Scientist: A site made mostly of beta strands poses a chemical problem: a binder has to cover exposed nonpolar side chains while accommodating the charges and backbone groups around them. Here the target is an FHA domain-containing protein from Acidobacteriota.

The target sequence is MPVDTTEQSPLPSPRDTGKSEPLKLPVGRRLSLAVLDGPDAGMVYRIEKPRISIGRASADLTLNDTEASRLHAAIEVRDQLIMLNDLGSTNGTLIGGEKILGATEIGDKAEFQVGATTLMLIVTEDG

The starting minibinder is QKKFIKIFKKWAQNPSEITKEFLKIIFRRILKRLIESGESIKEIKEARKYYRKILKEFEKRIQ

The two are predicted to dock like this:
Amino acid sequence: MPVDTTEQSPLPSPRDTGKSEPLKLPVGRRLSLAVLDGPDAGMVYRIEKPRISIGRASADLTLNDTEASRLHAAIEVRDQLIMLNDLGSTNGTLIGGEKILGATEIGDKAEFQVGATTLMLIVTEDG
Amino acid sequence: QKKFIKIFKKWAQNPSEITKEFLKIIFRRILKRLIESGESIKEIKEARKYYRKILKEFEKRIQ
């Protein structure tokens, strides 16, 4: 005898509103940006909040790079999801020499370019 | 090339932000660049010894 087991489709509770993942640093991981090339080569910046801006002026990561826009790019972290986005920069934000067209997922050792500056994301596990 | 040495050493002194894997990647890039630029075998061996020493000290710190 077939039984209709299609579901009890309980409506989501009010807490399950379908919101996307919140901005949140991952538990058990450290996130840093190393500057590989450009005027600030050798700089290491720890990402200590889930959204940081990158640019020439008044950015969380402030570069001494005249080819970077004042607010050039941002990194947004949603636990394990790390997104790079261009903030309408003059020269674009590049991965592999190509401008990104929208928010782009990046991972450990991803390289990207802002102005004349090349950066690498470093993900370190907390032990 | 002295600029790269200073940067590599600075990175190796920062194990809270820098991983062994990252330093190994940079080490390979530096050696490849020296070979391709036509440096003498002696200079390449000295550079390799120097960077390897820095990398070994880093590995000790993270253990």

How do they meet?

Colleague: All the structures and binding effects we discuss come from computation, not measurement. From the binder's first helix, I7 and W11 lie around target G42. In the following loop, E17 pairs with target R46. From the second helix, F22 covers target A34, L36, M120 and I122, and R29 pairs with target E111. Each trial modifies the best design so far, which we call the reference.

Scientist: What do N14H, E17D and E21K do together?

Colleague: They are predicted to weaken binding. In the reference, N14 has no steady contact, E17 engages target S32, V44 and R46, and E21 rests against target K109. A lysine there might repel K109, but the variant cannot be placed reliably, and no single replacement can be blamed.

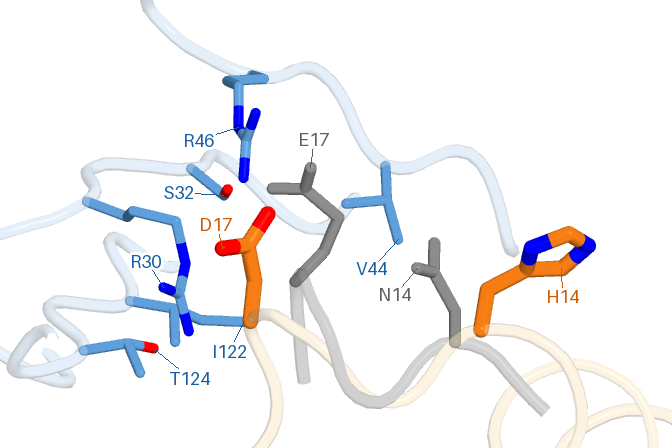
E17D and N14H are overlaid on the earlier pose near target R30, S32, V44 and R46, with old side chains gray, new ones orange and target residues blue. In every panel, a dashed line is a polar contact in that particular model; the text follows the consensus of the predictions, so the two can differ.

Scientist: And S16Y with R29Y?

Colleague: The pair is predicted to be neutral, so the reference stays. Position 16 loses its backbone hydrogen bond to target R30, and Y29 trades the salt bridge for packing against target L36, E111 and M120. The binder shifts, loosening contacts at E17 and T19, while K3 pairs with target D37 and W11 reaches target A34 and V44. These gains and losses may cancel.

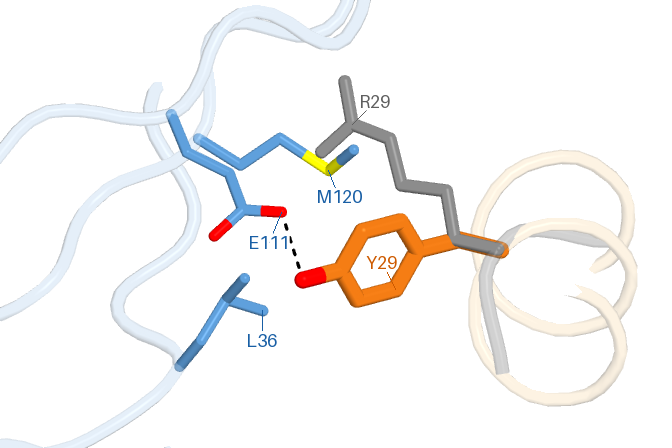
R29Y is shown near target L36, E111 and M120, with the old binder laid onto the new pose.

Scientist: What about R29Q alone?

Colleague: Computed binding goes down, and the binder's placement becomes uncertain. Glutamine is uncharged, so losing the salt bridge to target E111 without compensation is a plausible cause.

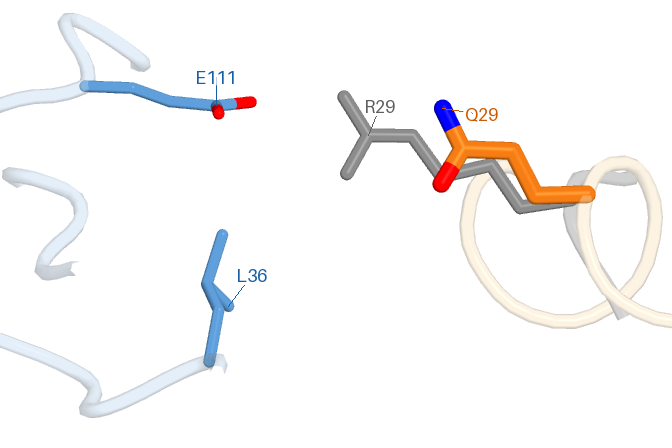
R29Q is overlaid on the earlier pose beside target L36 and E111.

Scientist: How do W11I, T19N and E21S fare?

Colleague: That variant is predicted to bind worse. In the reference, W11 covers target L36 and G42 and hydrogen-bonds to the G42 backbone, while T19 and E21 touch target T124 and K109, respectively. No dependable pose emerges to show which contacts are lost.

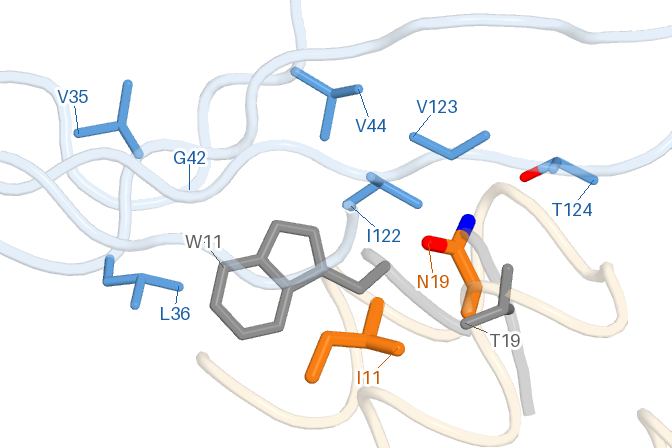
W11I and T19N are overlaid on the earlier pose near target L36, G42 and T124.

Scientist: Suppose we combine I7W, K10R and R29N.

Colleague: The combination is predicted to be deleterious. I7 originally sits against target A41 and G42, and K10 grazes that glycine. Tryptophan might crowd this spot, and N29 cannot form a salt bridge with target E111, but the new geometry is too uncertain to confirm either explanation.

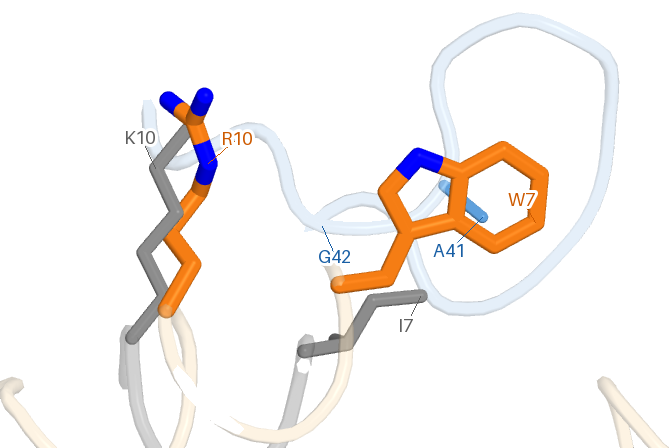
I7W and K10R appear beside target A41 and G42.

Scientist: What happens with P15N, F22Y and I25A?

Colleague: Computed binding goes down, with no clear binding arrangement. Beforehand, P15 brushes target R30, F22 covers the nonpolar patch, and I25 leans on target K109. A looser loop, a buried hydroxyl or reduced packing could each contribute.

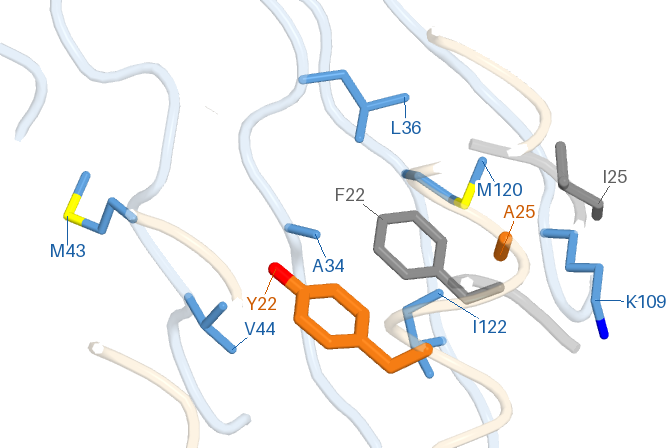
F22Y and I25A are shown with target A34, L36, K109, M120 and I122.

Scientist: And F22W by itself?

Colleague: It is predicted to weaken binding. Phenylalanine fits against target A34, L36, M120 and I122, whereas the tryptophan variant has no trustworthy pose. The larger ring may be the wrong shape for that patch.

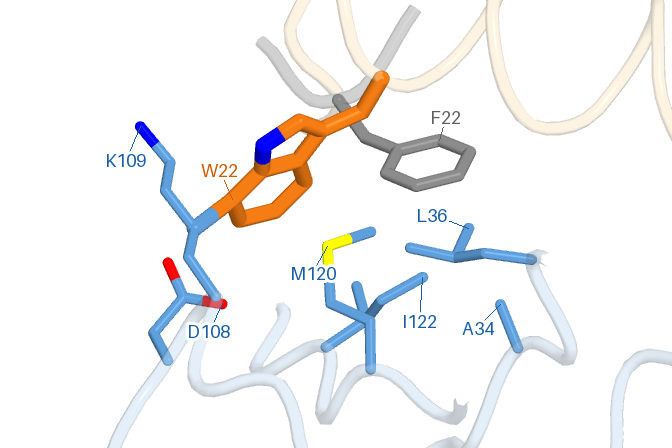
F22W appears among target A34, L36, M120 and I122.

Scientist: What does I25F do?

Colleague: It is predicted to strengthen binding and enters the reference. F25 keeps the contact with target K109 and also reaches target M120, whose sulfur-containing side chain suits an aromatic neighbor. That apparently outweighs losing E17's hydrogen bond to target S32, E21's contact with target K109 and F22's with target L36.

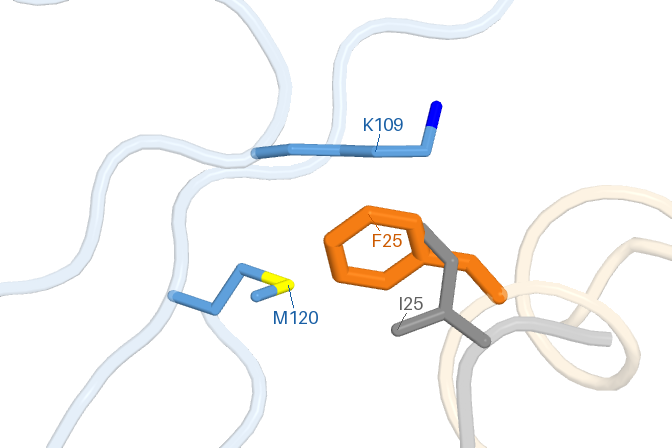
I25F is shown beside target K109 and M120.

Scientist: How about N14H and E17D on that background?

Colleague: Computed binding goes up, and both are carried forward. H14 gains a contact with target V44. The shorter D17 keeps the salt bridge to target R46, lies against target S32, V44 and R46, and hydrogen-bonds to S32. W11 switches its hydrogen bond to the backbone of target V35, and F22 regains target L36. Neither replacement earns separate credit, and the contrast with the first trial could reflect the absence of E21K, the presence of F25, or both.

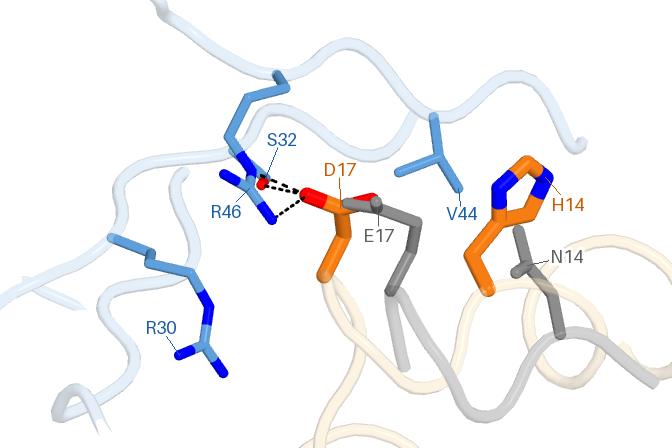
E17D and N14H appear with target R30, S32, V44 and R46.

Scientist: What does R29Y do alone?

Colleague: It is predicted to be strongly deleterious. The salt bridge to target E111 is no longer possible, and no reliable pose is found. Its earlier neutral outcome came with S16Y, another reference and a shifted pose, so tolerance seems to depend on context.

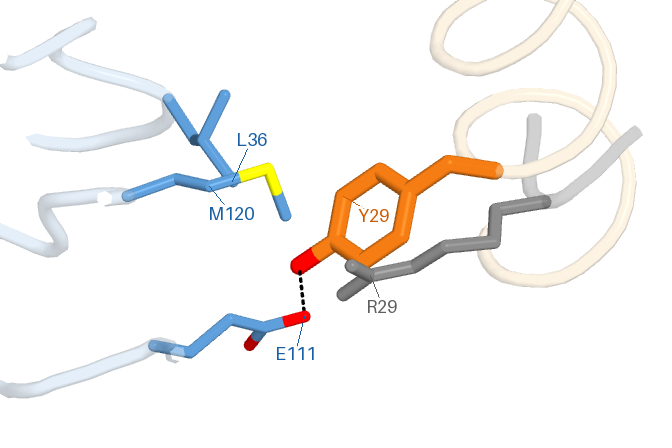
R29Y is shown with target L36, E111 and M120.

Scientist: And S16E?

Colleague: Computed binding is essentially unchanged, and the reference stands. The backbone hydrogen bond to target R30 gives way to glancing contacts with target R30 and R46. An acid near two arginines looks attractive, but no salt bridge appears.

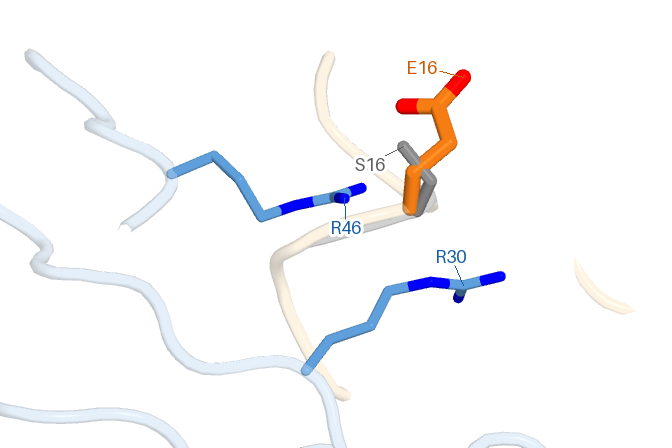
S16E appears near target R30 and R46.

Scientist: What if S16E comes with I7T and I30F?

Colleague: That design is predicted to bind better and becomes the reference. E16 now makes backbone hydrogen bonds with target R46 as well as R30. T7 touches target A41 as isoleucine does, and binder position 30 has no steady target contact before or after. The added hydrogen bond may help, but the gain belongs to the three replacements together.

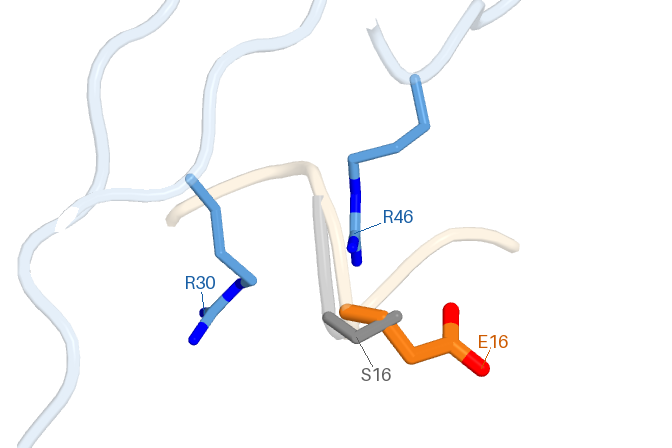
S16E is shown alongside target R30 and R46.

Scientist: How does W11M fare?

Colleague: It is predicted to weaken binding. Methionine keeps target L36 and G42 and adds V44, but loses the packing and backbone hydrogen bond at target V35. D17 also loses its hold on target S32 and V44, so the cost may lie partly in the binder's loop.

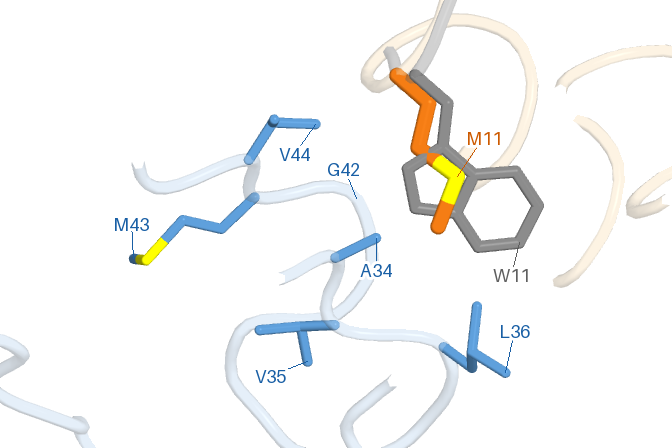
W11M appears with target V35, L36, G42 and V44.

Scientist: What about I5V with F22A?

Colleague: Computed binding goes down. Position 5 has no steady target contact either way. F22 spans target L36, M120 and I122, while alanine reaches only I122. Losing the ring is the likelier cause, even though I26 picks up target M120 and R29 picks up target L36.

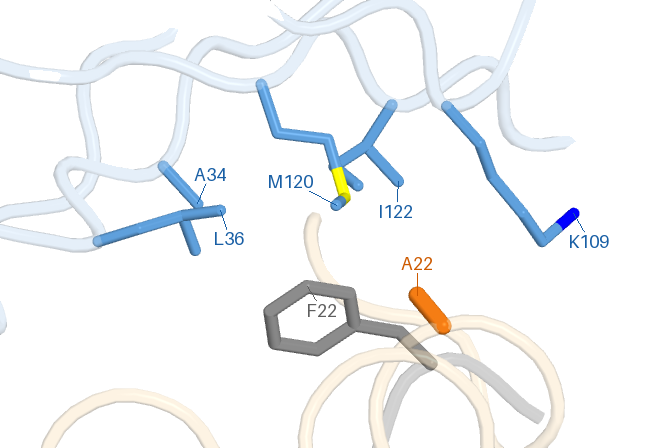
F22A is shown among target L36, M120 and I122.

Scientist: And W11L with E43A?

Colleague: Together they are predicted to be neutral, and neither is kept. Of tryptophan's partners, target V35, L36 and G42, leucine retains only G42. T7 gains target L36 as F22 loses it. Binder position 43, in the third helix, makes no steady target contact in either form.

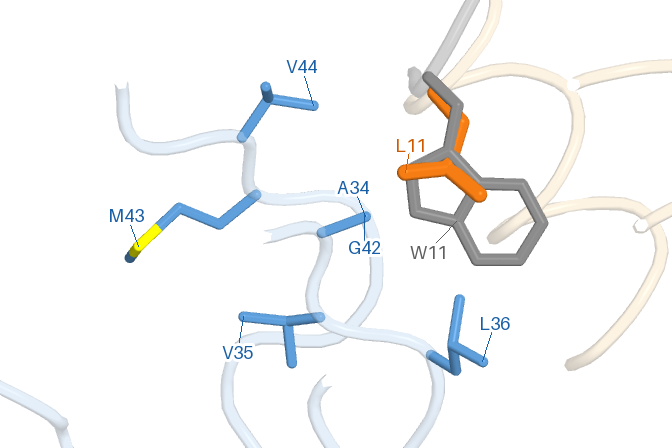
W11L appears near target V35, L36 and G42.

Scientist: What comes of K3H, T7L and R29Y?

Colleague: The variant is predicted to bind far worse. H3 loses a faint contact with target D37, and L7 still touches target A41. Y29 meets target L36 but exchanges the salt bridge to target E111 for a hydrogen bond. Meanwhile, W11 loses target V35 and D17 stops packing against target S32. R29Y is the main suspect, given its large effect alone.

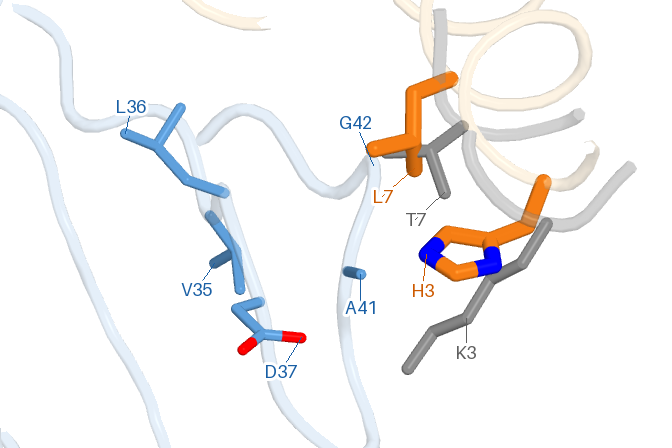
T7L and K3H are shown with target L36, D37, A41 and G42.

Scientist: And W11L on its own?

Colleague: Computed binding holds about level, so the reference keeps W11. Leucine again retains only target G42, and T7 gains target L36 while F22 loses it. The hydrogen bond to target V35 therefore seems dispensable here. Unlike methionine, leucine leaves D17's contacts intact, which may explain their different outcomes.

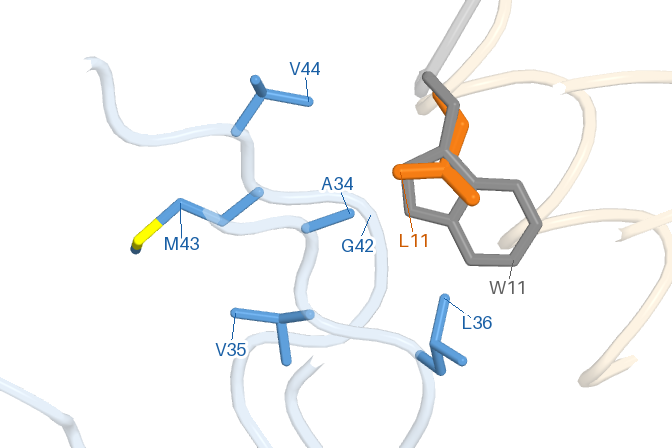
W11L is shown beside target V35, L36, G42 and V44.

Scientist: Which design is best overall?

Colleague: The one carrying I7T, N14H, S16E, E17D, I25F and I30F. It has a confidently modelled interface and is predicted to bind far better than the start.

Its sequence is QKKFIKTFKKWAQHPEDITKEFLKFIFRRFLKRLIESGESIKEIKEARKYYRKILKEFEKRIQ

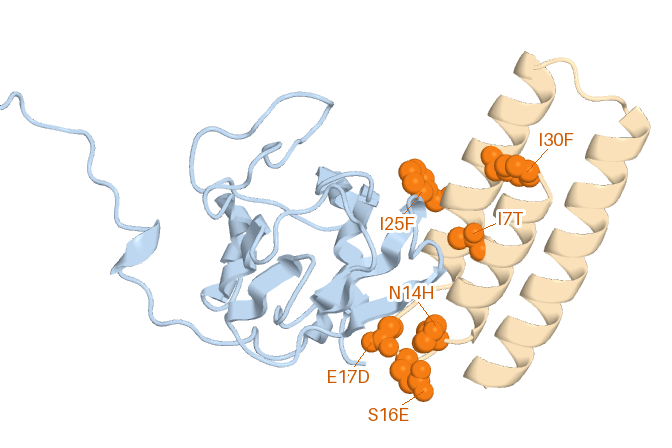
The final complex shows the target in pale blue and the binder in pale orange, with side chains that differ from the start as orange spheres.

Scientist: So what does this target want from a binder?

Colleague: The predictions favor a nonpolar center flanked by matched charges. On the binder, that means phenylalanine at 22 over target L36, M120 and I122, arginine at 29 facing target E111, and an acid at 17 facing target R46, preferably aspartate together with H14 against target V44. They also favor phenylalanine at 25, although its initial contacts are not steady features of the final interface.

At binder position 11, tryptophan and leucine do about equally well near target G42. E16 supplies backbone hydrogen bonds to target R30 and R46, but is favored only in company with T7 and F30.

The predictions argue against tryptophan at 22, methionine at 11 and giving up the charge at 29. Alanine or tyrosine at 22 and lysine at 21 also look risky, though that evidence comes only from combined replacements.